Substitutions in a Minibinder Against UPF0145 Protein CL438_01125

The target is UPF0145 protein CL438_01125 from an Acidimicrobiaceae bacterium; the sequence shown may be one domain of it.

Target sequence: MDLYTIDSIAGTPLGLVTGSTIKTKDIVKDIGAGLKGLVGGKLGSYEKLMVEARTEAIEQMVSQAEALGANAIVGVRFESTEVAAGAAEILAYGTAIKR

Starting binder sequence: GIEIEIIPGEGGFELVIRNKNGNERSLKPTTLLQIAVLTFMVDEFEKNGKDSDEEFEKLYEEMKKALKEVREEEEAEAQ

Predicted complex (target, then binder):
Amino acid sequence: MDLYTIDSIAGTPLGLVTGSTIKTKDIVKDIGAGLKGLVGGKLGSYEKLMVEARTEAIEQMVSQAEALGANAIVGVRFESTEVAAGAAEILAYGTAIKR
Amino acid sequence: GIEIEIIPGEGGFELVIRNKNGNERSLKPTTLLQIAVLTFMVDEFEKNGKDSDEEFEKLYEEMKKALKEVREEEEAEAQ
């Protein structure tokens, strides 16, 4: 098993950065056409909703990192769930660093 | 699992993926939608539980194809 070390980050950690959003179907209508070919045309409305919500969560996370003076975000992860029929919640997070 | 790194820059981003064996690949998305699609693909890949170097390279090739397709669709919609 290969282990990751602090040396692979190569920078000064500035802190945890996060973004979150909740989206409904009527908010995400515009991205459906852009995704149709990506998974063989099988991307359903739930997946489209998740991608749109992810976009907003990423924007928030990146904005936080830039406000901290970071030039990279490492260890980026996403948590997603359907919170109701036709709604999704996305959390994006990572460690902002300056290298 | 697959580690993800996002490097904001002038005019876009560098997105880096790295598997447990230390193989590293990068892409250059220019929009947040492109990042969202690419990271969604990584998450879907991880659900399947396969993380050999061969499968990681295959993921990277699919991500490159997806990036091109999303970029072309965005350009077509913008006119």
């Amino acid at each position: 098993m290969d282990l990751y070390t602090i040396d692979s980050i190569a920078g000064t950690p500035l802190g945890l950065v996060t973004g979150s959003t909740i989206k409904t179907k009527d908010i995400v209508k515009d991205i459906g056409a852009g995704l149709k070919g990506l998974v063989g045309g099988k991307l359903g409305s739930y997946e489209k909703l998740m991608v749109e919500a992810r976009t907003e969560a990423i924007e928030q996370m990146v904005s936080q990192a830039e406000a901290l003076g970071a030039n990279a975000i490492v260890g980026v992860r996403f948590e997603s769930t359907e919170v109701a029929a036709g709604a999704a919640e996305i959390l994006a997070y990572g460690t902002a660093i300056k290298r | 699992g697959i580690e993800i790194e996002i490097i904001p820059g002038e005019g876009g981003f560098e997105l880096v993926i790295r598997n447990k064996n230390g193989n590293e690949r990068s892409l250059k998305p220019t929009t947040l939608l492109q990042i969202a699609v690419l990271t969604f693909m990584v998450d879907e890949f991880e659900k399947n539980g396969k993380d050999s170097d061969e499968e990681f390279e295959k993921l990277y090739e699919e991500m490159k194809k997806a990036l091109k397709e999303v970029r072309e669709e965005e350009e077509a919609e913008a006119q």

Every structure and every outcome described here is computed by a model, and none of it should be taken as a laboratory measurement.

1. In the first helix of the binder, Leu33 lightly grazes target Ile31, Val51 and Thr55, while Val37 rests against target Leu38. What follows from Leu33 to Asn together with Val37 to Glu? Compared with the starting design, which is the best design so far, the pair is strongly disfavored by the calculation. The model finds no dependable placement for either new side chain, so there are no new contacts to read. A likely reason is that both substitutions put polar or charged groups where hydrophobic ones had faced largely hydrophobic target residues. The starting design stays in place.

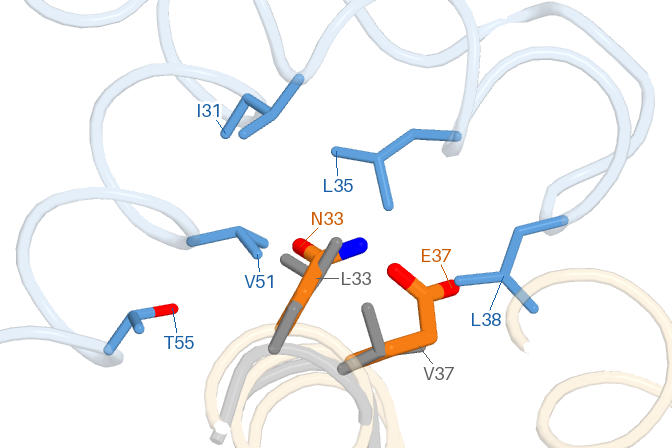
Close-up of Leu33 to Asn and Val37 to Glu, laid onto the earlier design's pose, with the old side chains in gray, the new ones in orange and target residues Ile31, Leu35, Leu38, Val51 and Thr55 in blue. Dashes in these pictures mark polar contacts in a single prediction; the text counts only contacts that most of the models share.

2. Arg18, in the binder's second strand, has no lasting contact with the target; Leu32, in the first helix, lies against target Glu59. How does the design respond to Arg18 to Leu and Leu32 to Phe? The calculation strongly disfavors this step, and the best design so far is unchanged. The new residues cannot be placed with confidence. Phe is bulkier than Leu, so crowding near Glu59 is one possible cause, but the two substitutions were made together and the blame cannot be divided.

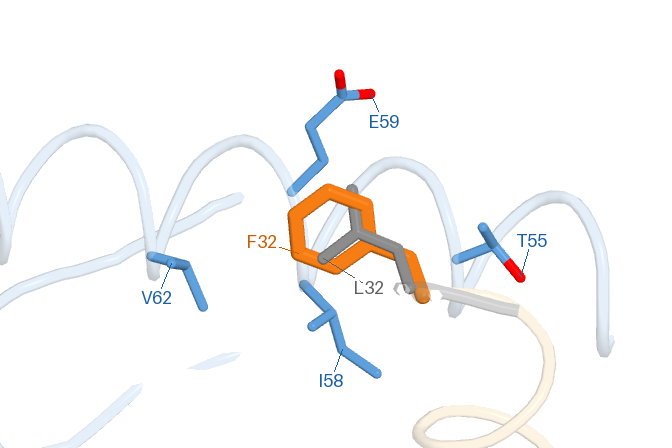
Close-up of Leu32 to Phe, with target residues Thr55, Ile58, Glu59 and Val62.

3. Suppose position 32 becomes smaller instead: Leu32 to Ala, joined by Lys20 to Leu. Lys20 sits in a loop without steady contact to the target, and Leu32 again covers target Glu59. Is the change favored? It is strongly disfavored by the calculation, and neither substitution is kept. No trustworthy pose emerges for the pair. Ala is much smaller than Leu, so lost contact at Glu59 may contribute, though Lys20 to Leu cannot be cleared.

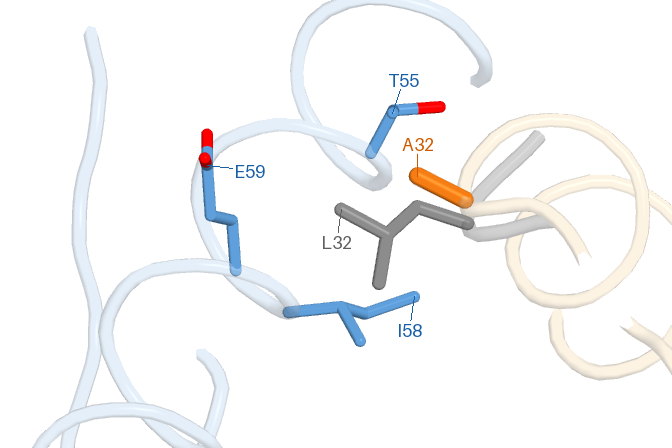
Close-up of Leu32 to Ala, laid onto the earlier design's pose, with target residues Thr55, Ile58 and Glu59.

4. The binder's first strand runs along the target. There Glu5 lies against target Val74 and forms a salt bridge with target Arg99, while Ile6 shares a backbone-to-backbone hydrogen bond with target Ile73 and rests its side chain on target Val76. What do Glu5 to Pro and Ile6 to Gln do? Together they are strongly disfavored by the calculation, and the best design so far keeps Glu5 and Ile6. The modelled position of the altered strand is unreliable. Pro has no charge to pair with Arg99, which probably costs something, but Gln's share is not isolated.

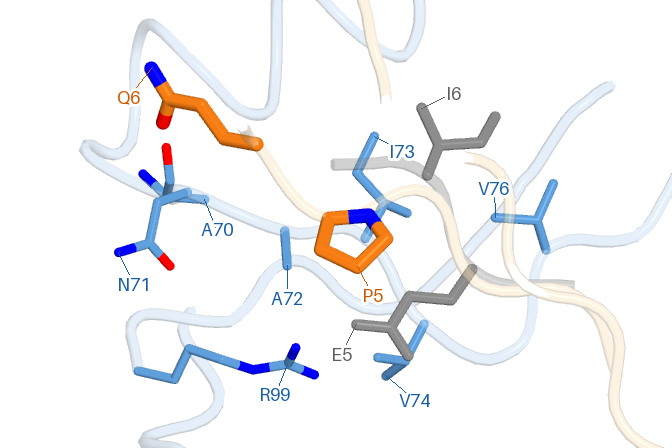
Close-up of Glu5 to Pro and Ile6 to Gln, laid onto the earlier design's pose, with target residues Ala70, Asn71, Ala72, Ile73, Val74, Val76 and Arg99.

5. Can an acid be exchanged for its near twin? Asp43, in the first helix, makes a salt bridge with target Arg54; Glu77, in the second helix, only brushes target Ala33 and Gly34. The substitutions are Asp43 to Glu and Glu77 to Asp. The verdict is again strongly disfavored, and the best design so far does not change. With no confident placement, it is unclear whether the salt bridge survives. Both substitutions keep the negative charge and alter only side-chain length, so length may matter here, most plausibly opposite Arg54.

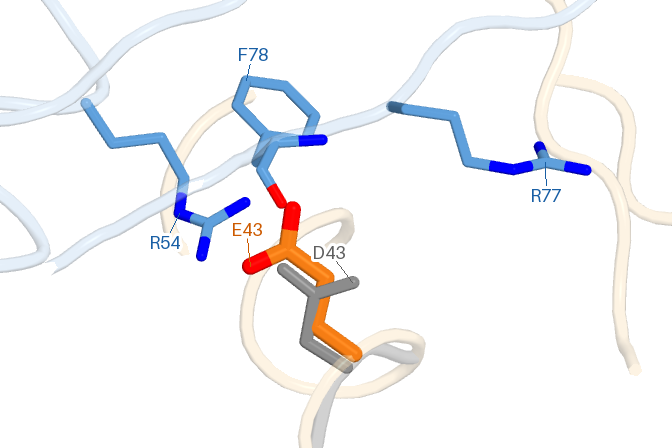
Close-up of Asp43 to Glu, laid onto the earlier design's pose, with target residues Arg54, Arg77 and Phe78.

6. Gly1, in the loop that begins the binder, makes no steady contact, and Ile7, in the first strand, just reaches target Asn71, Ala72 and Arg99. What is the effect of Gly1 to Ser and Ile7 to Asp? By the calculation, the pair is strongly disfavored and is set aside. The model does not settle on a pose for it. The earlier contacts do not explain so large a loss: they were slight, and Asp might even have been expected to suit the positive charge of Arg99.

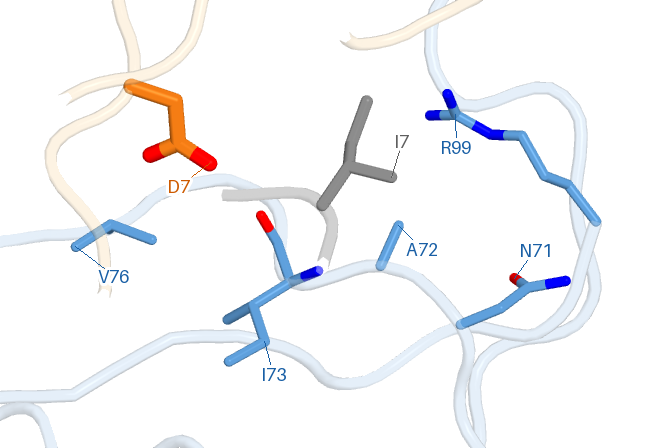
Close-up of Ile7 to Asp, laid onto the earlier design's pose, with target residues Asn71, Ala72, Ile73, Val76 and Arg99.

7. Phe40, in the first helix, spreads over target Leu43, Glu47, Val51 and Arg54, and Leu32 covers target Glu59. What if both shrink, with Leu32 to Ala and Phe40 to Leu? This step is strongly disfavored by the calculation, leaving the best design so far as it was. Neither new side chain has a reliable position. Leu32 to Ala also appeared in the disfavored pair of step 3, so lost bulk at position 32 is a plausible contributor; nothing here isolates the effect of Leu40.

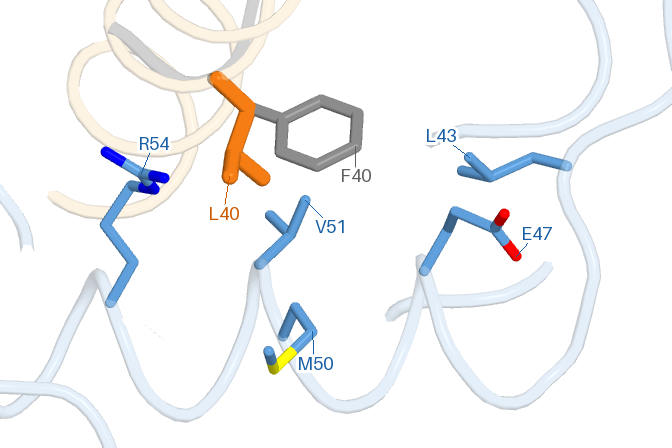
Close-up of Phe40 to Leu, laid onto the earlier design's pose, with target residues Leu43, Glu47, Met50, Val51 and Arg54.

8. Does more aromatic bulk suit the strands? Ile6 bonds through its backbone to target Ile73 and sets its side chain on target Val76; Phe13, in the second strand, makes slight contact with target Val62. The substitutions are Ile6 to Tyr and Phe13 to Tyr. The calculation strongly disfavors them, and both original residues remain. The resulting pose is too uncertain to interpret. Tyr is larger and more polar than Ile, which may fit poorly beside Val76, but the change at Phe13 is mixed into the result.

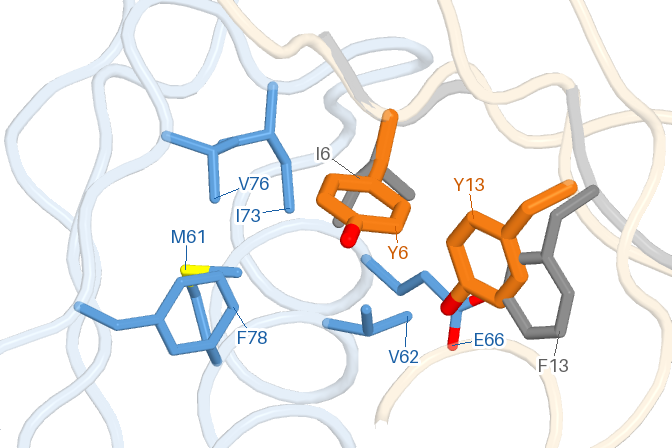
Close-up of Ile6 to Tyr and Phe13 to Tyr, laid onto the earlier design's pose, with target residues Met61, Val62, Glu66, Ile73, Val76 and Phe78.

9. Leu32 sits by a negatively charged residue, target Glu59, and Ala36, one helical turn along, nestles against target Arg54 and Thr55. How do Leu32 to Arg and Ala36 to Ser fare? They are strongly disfavored by the calculation, so neither is carried forward. No confident contacts replace the old ones. The opposite charges of Arg and Glu59 would suggest attraction, so charge alone does not account for the outcome; the loss of two hydrophobic side chains may.

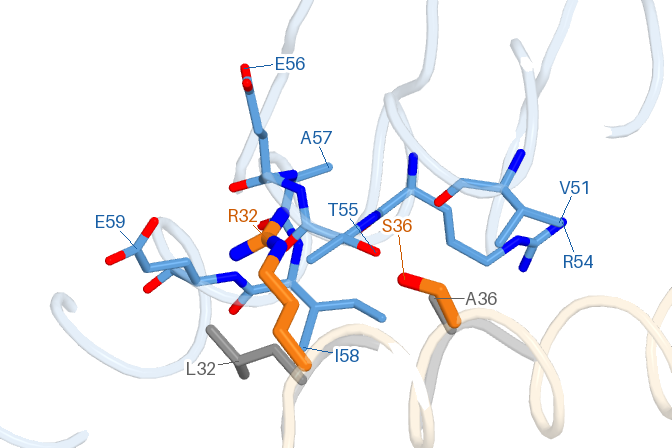
Close-up of Leu32 to Arg and Ala36 to Ser, laid onto the earlier design's pose, with target residues Val51, Arg54, Thr55, Glu56, Ala57, Ile58 and Glu59.

10. Return to Leu33, with its light touch on target Ile31, Val51 and Thr55, and to Phe40, which covers target Leu43, Glu47, Val51 and Arg54. What do Leu33 to Arg and Phe40 to Leu bring? The pair is favored by the calculation, and both substitutions enter the best design so far. Arg33 now lies along Val51, and Leu40 keeps to Val51 and Arg54. Elsewhere, Val37 gains contact with Val51, and the backbone of Thr39 gains a hydrogen bond to Arg54. The smaller Leu40 may let the helix settle more closely, but the credit belongs to the pair.

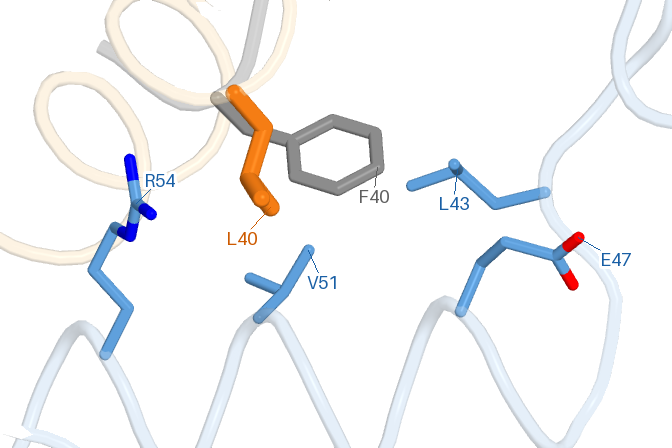
Close-up of Phe40 to Leu, with target residues Leu43, Glu47, Val51 and Arg54.

11. With Arg33 resting on target Val51 and Ala36 on target Arg54 and Thr55, what do Arg33 to His and Ala36 to Val do? Set against the new best design so far, they are strongly disfavored by the calculation. Arg33 and Ala36 stay. The model offers no firm placement for His33 or Val36. His is shorter than Arg and Val is bulkier than Ala, so either reach or crowding could be involved.

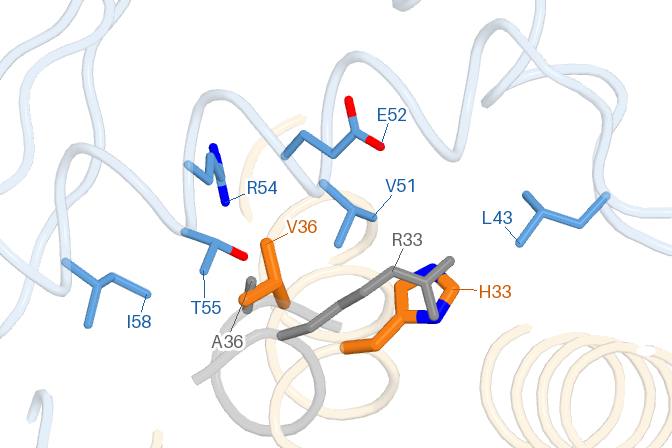
Close-up of Arg33 to His and Ala36 to Val, with target residues Leu43, Val51, Glu52, Arg54, Thr55 and Ile58.

12. Ile4, in the first strand, forms backbone-to-backbone hydrogen bonds with target Gly75 and Val76 and rests its side chain on Val76. Leu32 still lies against target Glu59. What is the result of Ile4 to Gly and Leu32 to Arg? Strongly disfavored, according to the calculation, and the best design so far stands. The contacts of the changed residues cannot be read reliably. Gly has no side chain to cover Val76, a likely loss, while Arg32 had also been part of the disfavored pair in step 9.

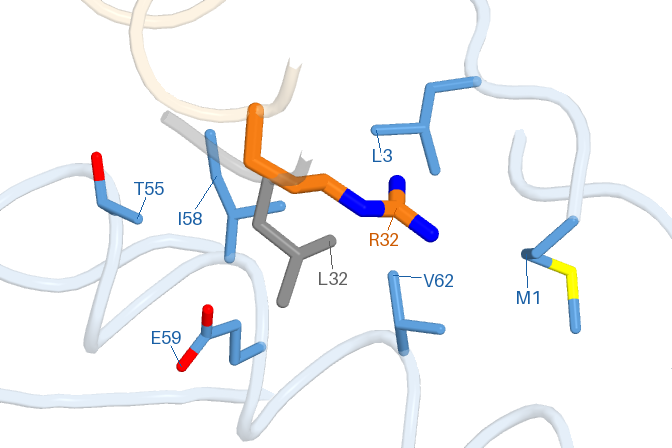
Close-up of Leu32 to Arg, with target residues Met1, Leu3, Thr55, Ile58, Glu59 and Val62.

13. Two charges change at once in Arg33 to Glu and Asp43 to Val. Arg33 lies on target Val51, and Asp43 holds a salt bridge with target Arg54. Is this combination favored? It is not: the calculation strongly disfavors it, and both residues revert. No well-defined interface is predicted around them. Val is uncharged and cannot form the salt bridge with Arg54, which probably hurts, although the reversal of charge at position 33 was not tested separately.

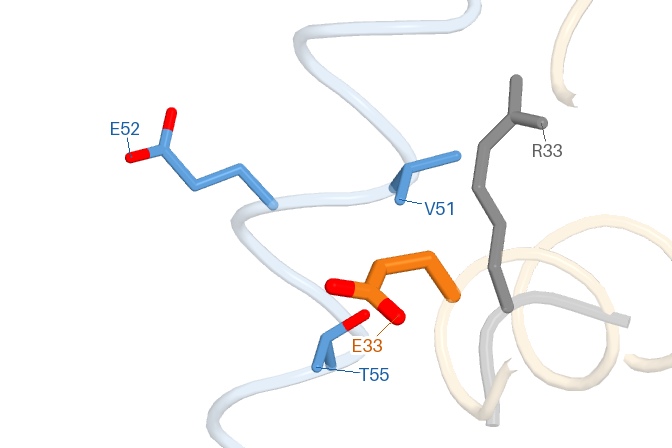
Close-up of Arg33 to Glu, with target residues Val51, Glu52 and Thr55.

14. Glu73, in the second helix, now makes only passing contact with target Leu43, while Arg33 keeps its place on target Val51. What happens with Arg33 to Asn and Glu73 to Gln? The step is strongly disfavored by the calculation, and the best design so far is retained. Neither Asn33 nor Gln73 takes up a credible position. Asn is much shorter than Arg, so weaker cover of Val51 is a reasonable guess, with the change at Glu73 as a possible accomplice.

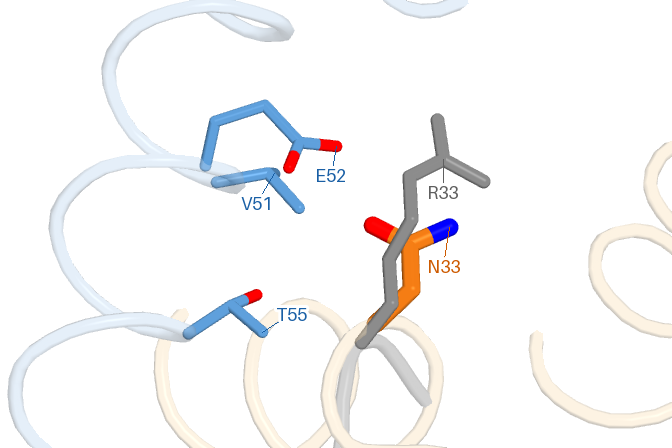
Close-up of Arg33 to Asn, laid onto the earlier design's pose, with target residues Val51, Glu52 and Thr55.

15. How much does a subtle change of shape or polarity matter? Ile4 has its backbone hydrogen bonds to target Gly75 and Val76 and its side chain on Val76. Thr39 hydrogen-bonds to target Arg54, through its backbone among other contacts, and touches target Phe78. The substitutions are Ile4 to Leu and Thr39 to Val. They are strongly disfavored by the calculation and are not kept. The pose is again unresolved. Val lacks the hydroxyl group of Thr, so a lost side-chain hydrogen bond may contribute, but Leu4 is not ruled out.

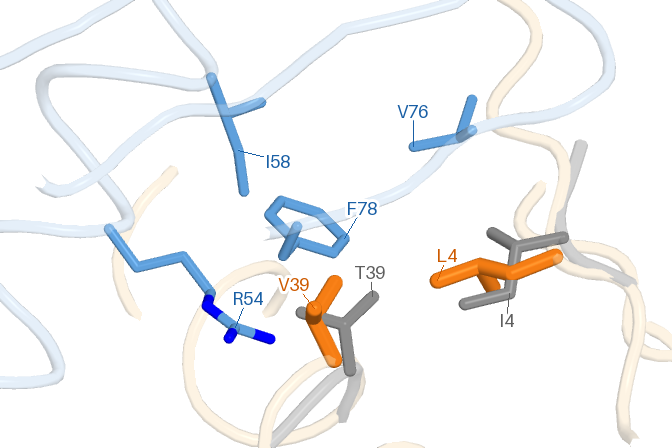
Close-up of Ile4 to Leu and Thr39 to Val, laid onto the earlier design's pose, with target residues Arg54, Ile58, Val76 and Phe78.

16. Glu44, in the first helix, has no lasting contact with the target, and Glu73, in the second, has only its faint one with target Leu43. What do Glu44 to Gln and Glu73 to Asp change? The pair is favored by the calculation, and both substitutions join the best design so far. Yet neither Gln44 nor Asp73 makes a steady contact with the target. The contacts therefore do not explain the gain, and it cannot be assigned to one residue or the other.

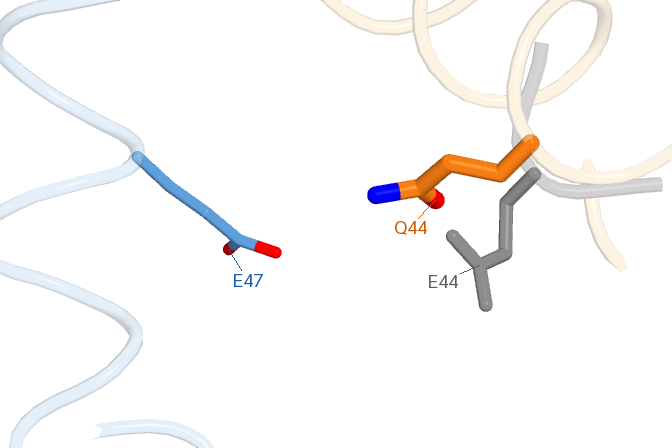
Close-up of Glu44 to Gln, with target residue Glu47.

17. Pro8, late in the first strand, makes light contact with target Val62, Glu66, Asn71 and Ala72; Asn48, at the far end of the first helix, has no steady partner on the target. What comes of Pro8 to Leu and Asn48 to Glu? This step is favored by the calculation, and both substitutions are adopted. Leu8 now sits firmly against Val62 and Asn71 and forms a backbone-to-backbone hydrogen bond with Asn71, whereas Glu48 still has no steady contact. Leu's flexible hydrophobic side chain probably helps at Val62, though the two substitutions were not separated.

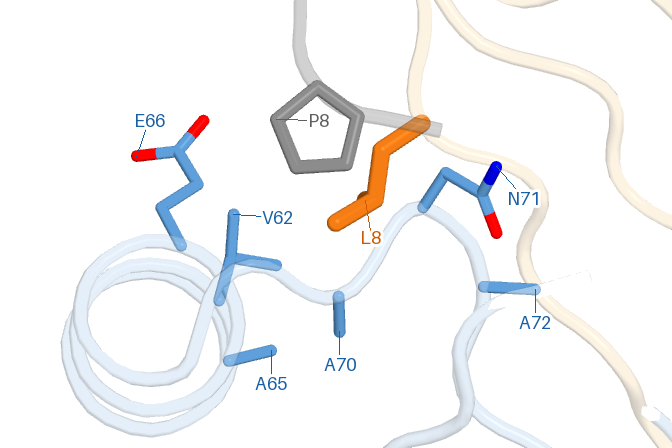
Close-up of Pro8 to Leu, with target residues Val62, Ala65, Glu66, Ala70, Asn71 and Ala72.

The overall best design is the one reached at step 17. It differs from the start by Pro8 to Leu, Leu33 to Arg, Phe40 to Leu, Glu44 to Gln, Asn48 to Glu and Glu73 to Asp, and the calculation strongly favors it over the start.

Final binder sequence: GIEIEIILGEGGFELVIRNKNGNERSLKPTTLRQIAVLTLMVDQFEKEGKDSDEEFEKLYEEMKKALKEVREDEEAEAQ

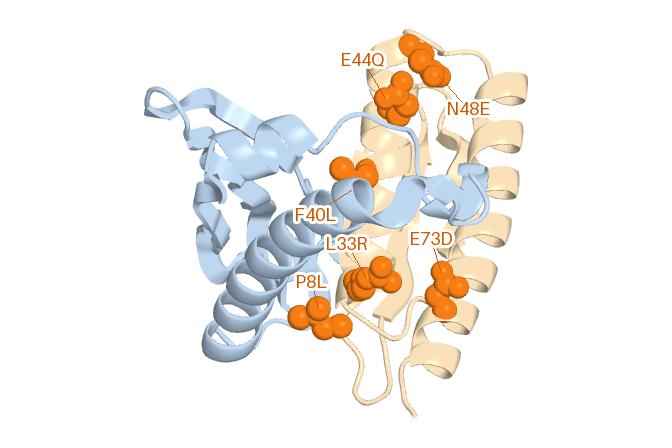
The whole final complex, with the target in pale blue, the binder in pale orange and the side chains that differ from the start shown as orange spheres.

What, then, does this target want from a binder? The predictions favor two connected surfaces. The first is a strand that pairs with the target's stretch from Asn71 to Val76. Ile4 and Ile6 supply backbone hydrogen bonds and hydrophobic cover for Val76, Glu5 answers the positive charge of Arg99, and Leu8 extends the pairing to Asn71 while covering Val62. Gly or Leu at position 4, and Gln or Tyr at position 6, appeared only in disfavored pairs.

The second surface is the binder's first helix, lying across target residues from Val51 to Glu59. The predictions favor a hydrophobic residue of Leu's size at position 32, since Phe, Ala and Arg all came in disfavored pairs. Small Ala suits position 36, where Ser and Val did not prosper. At position 33, Arg is favored beside Val51, while Asn, His and Glu were not; at position 40, Leu is acceptable in the right company, as steps 7 and 10 show together. Thr39 and Asp43 both engage Arg54, and even the conservative change of Asp43 to Glu belonged to a disfavored pair, so a negative charge alone may not be enough.

The features to avoid, as far as these predictions go, are polar or charged groups in place of the hydrophobic contacts, and changes of size at the snug helix positions. Because every step joined two substitutions, each of these lessons is a lead to be tested one residue at a time. Step 16 adds a caution: a design can be favored for reasons its contacts with the target do not reveal.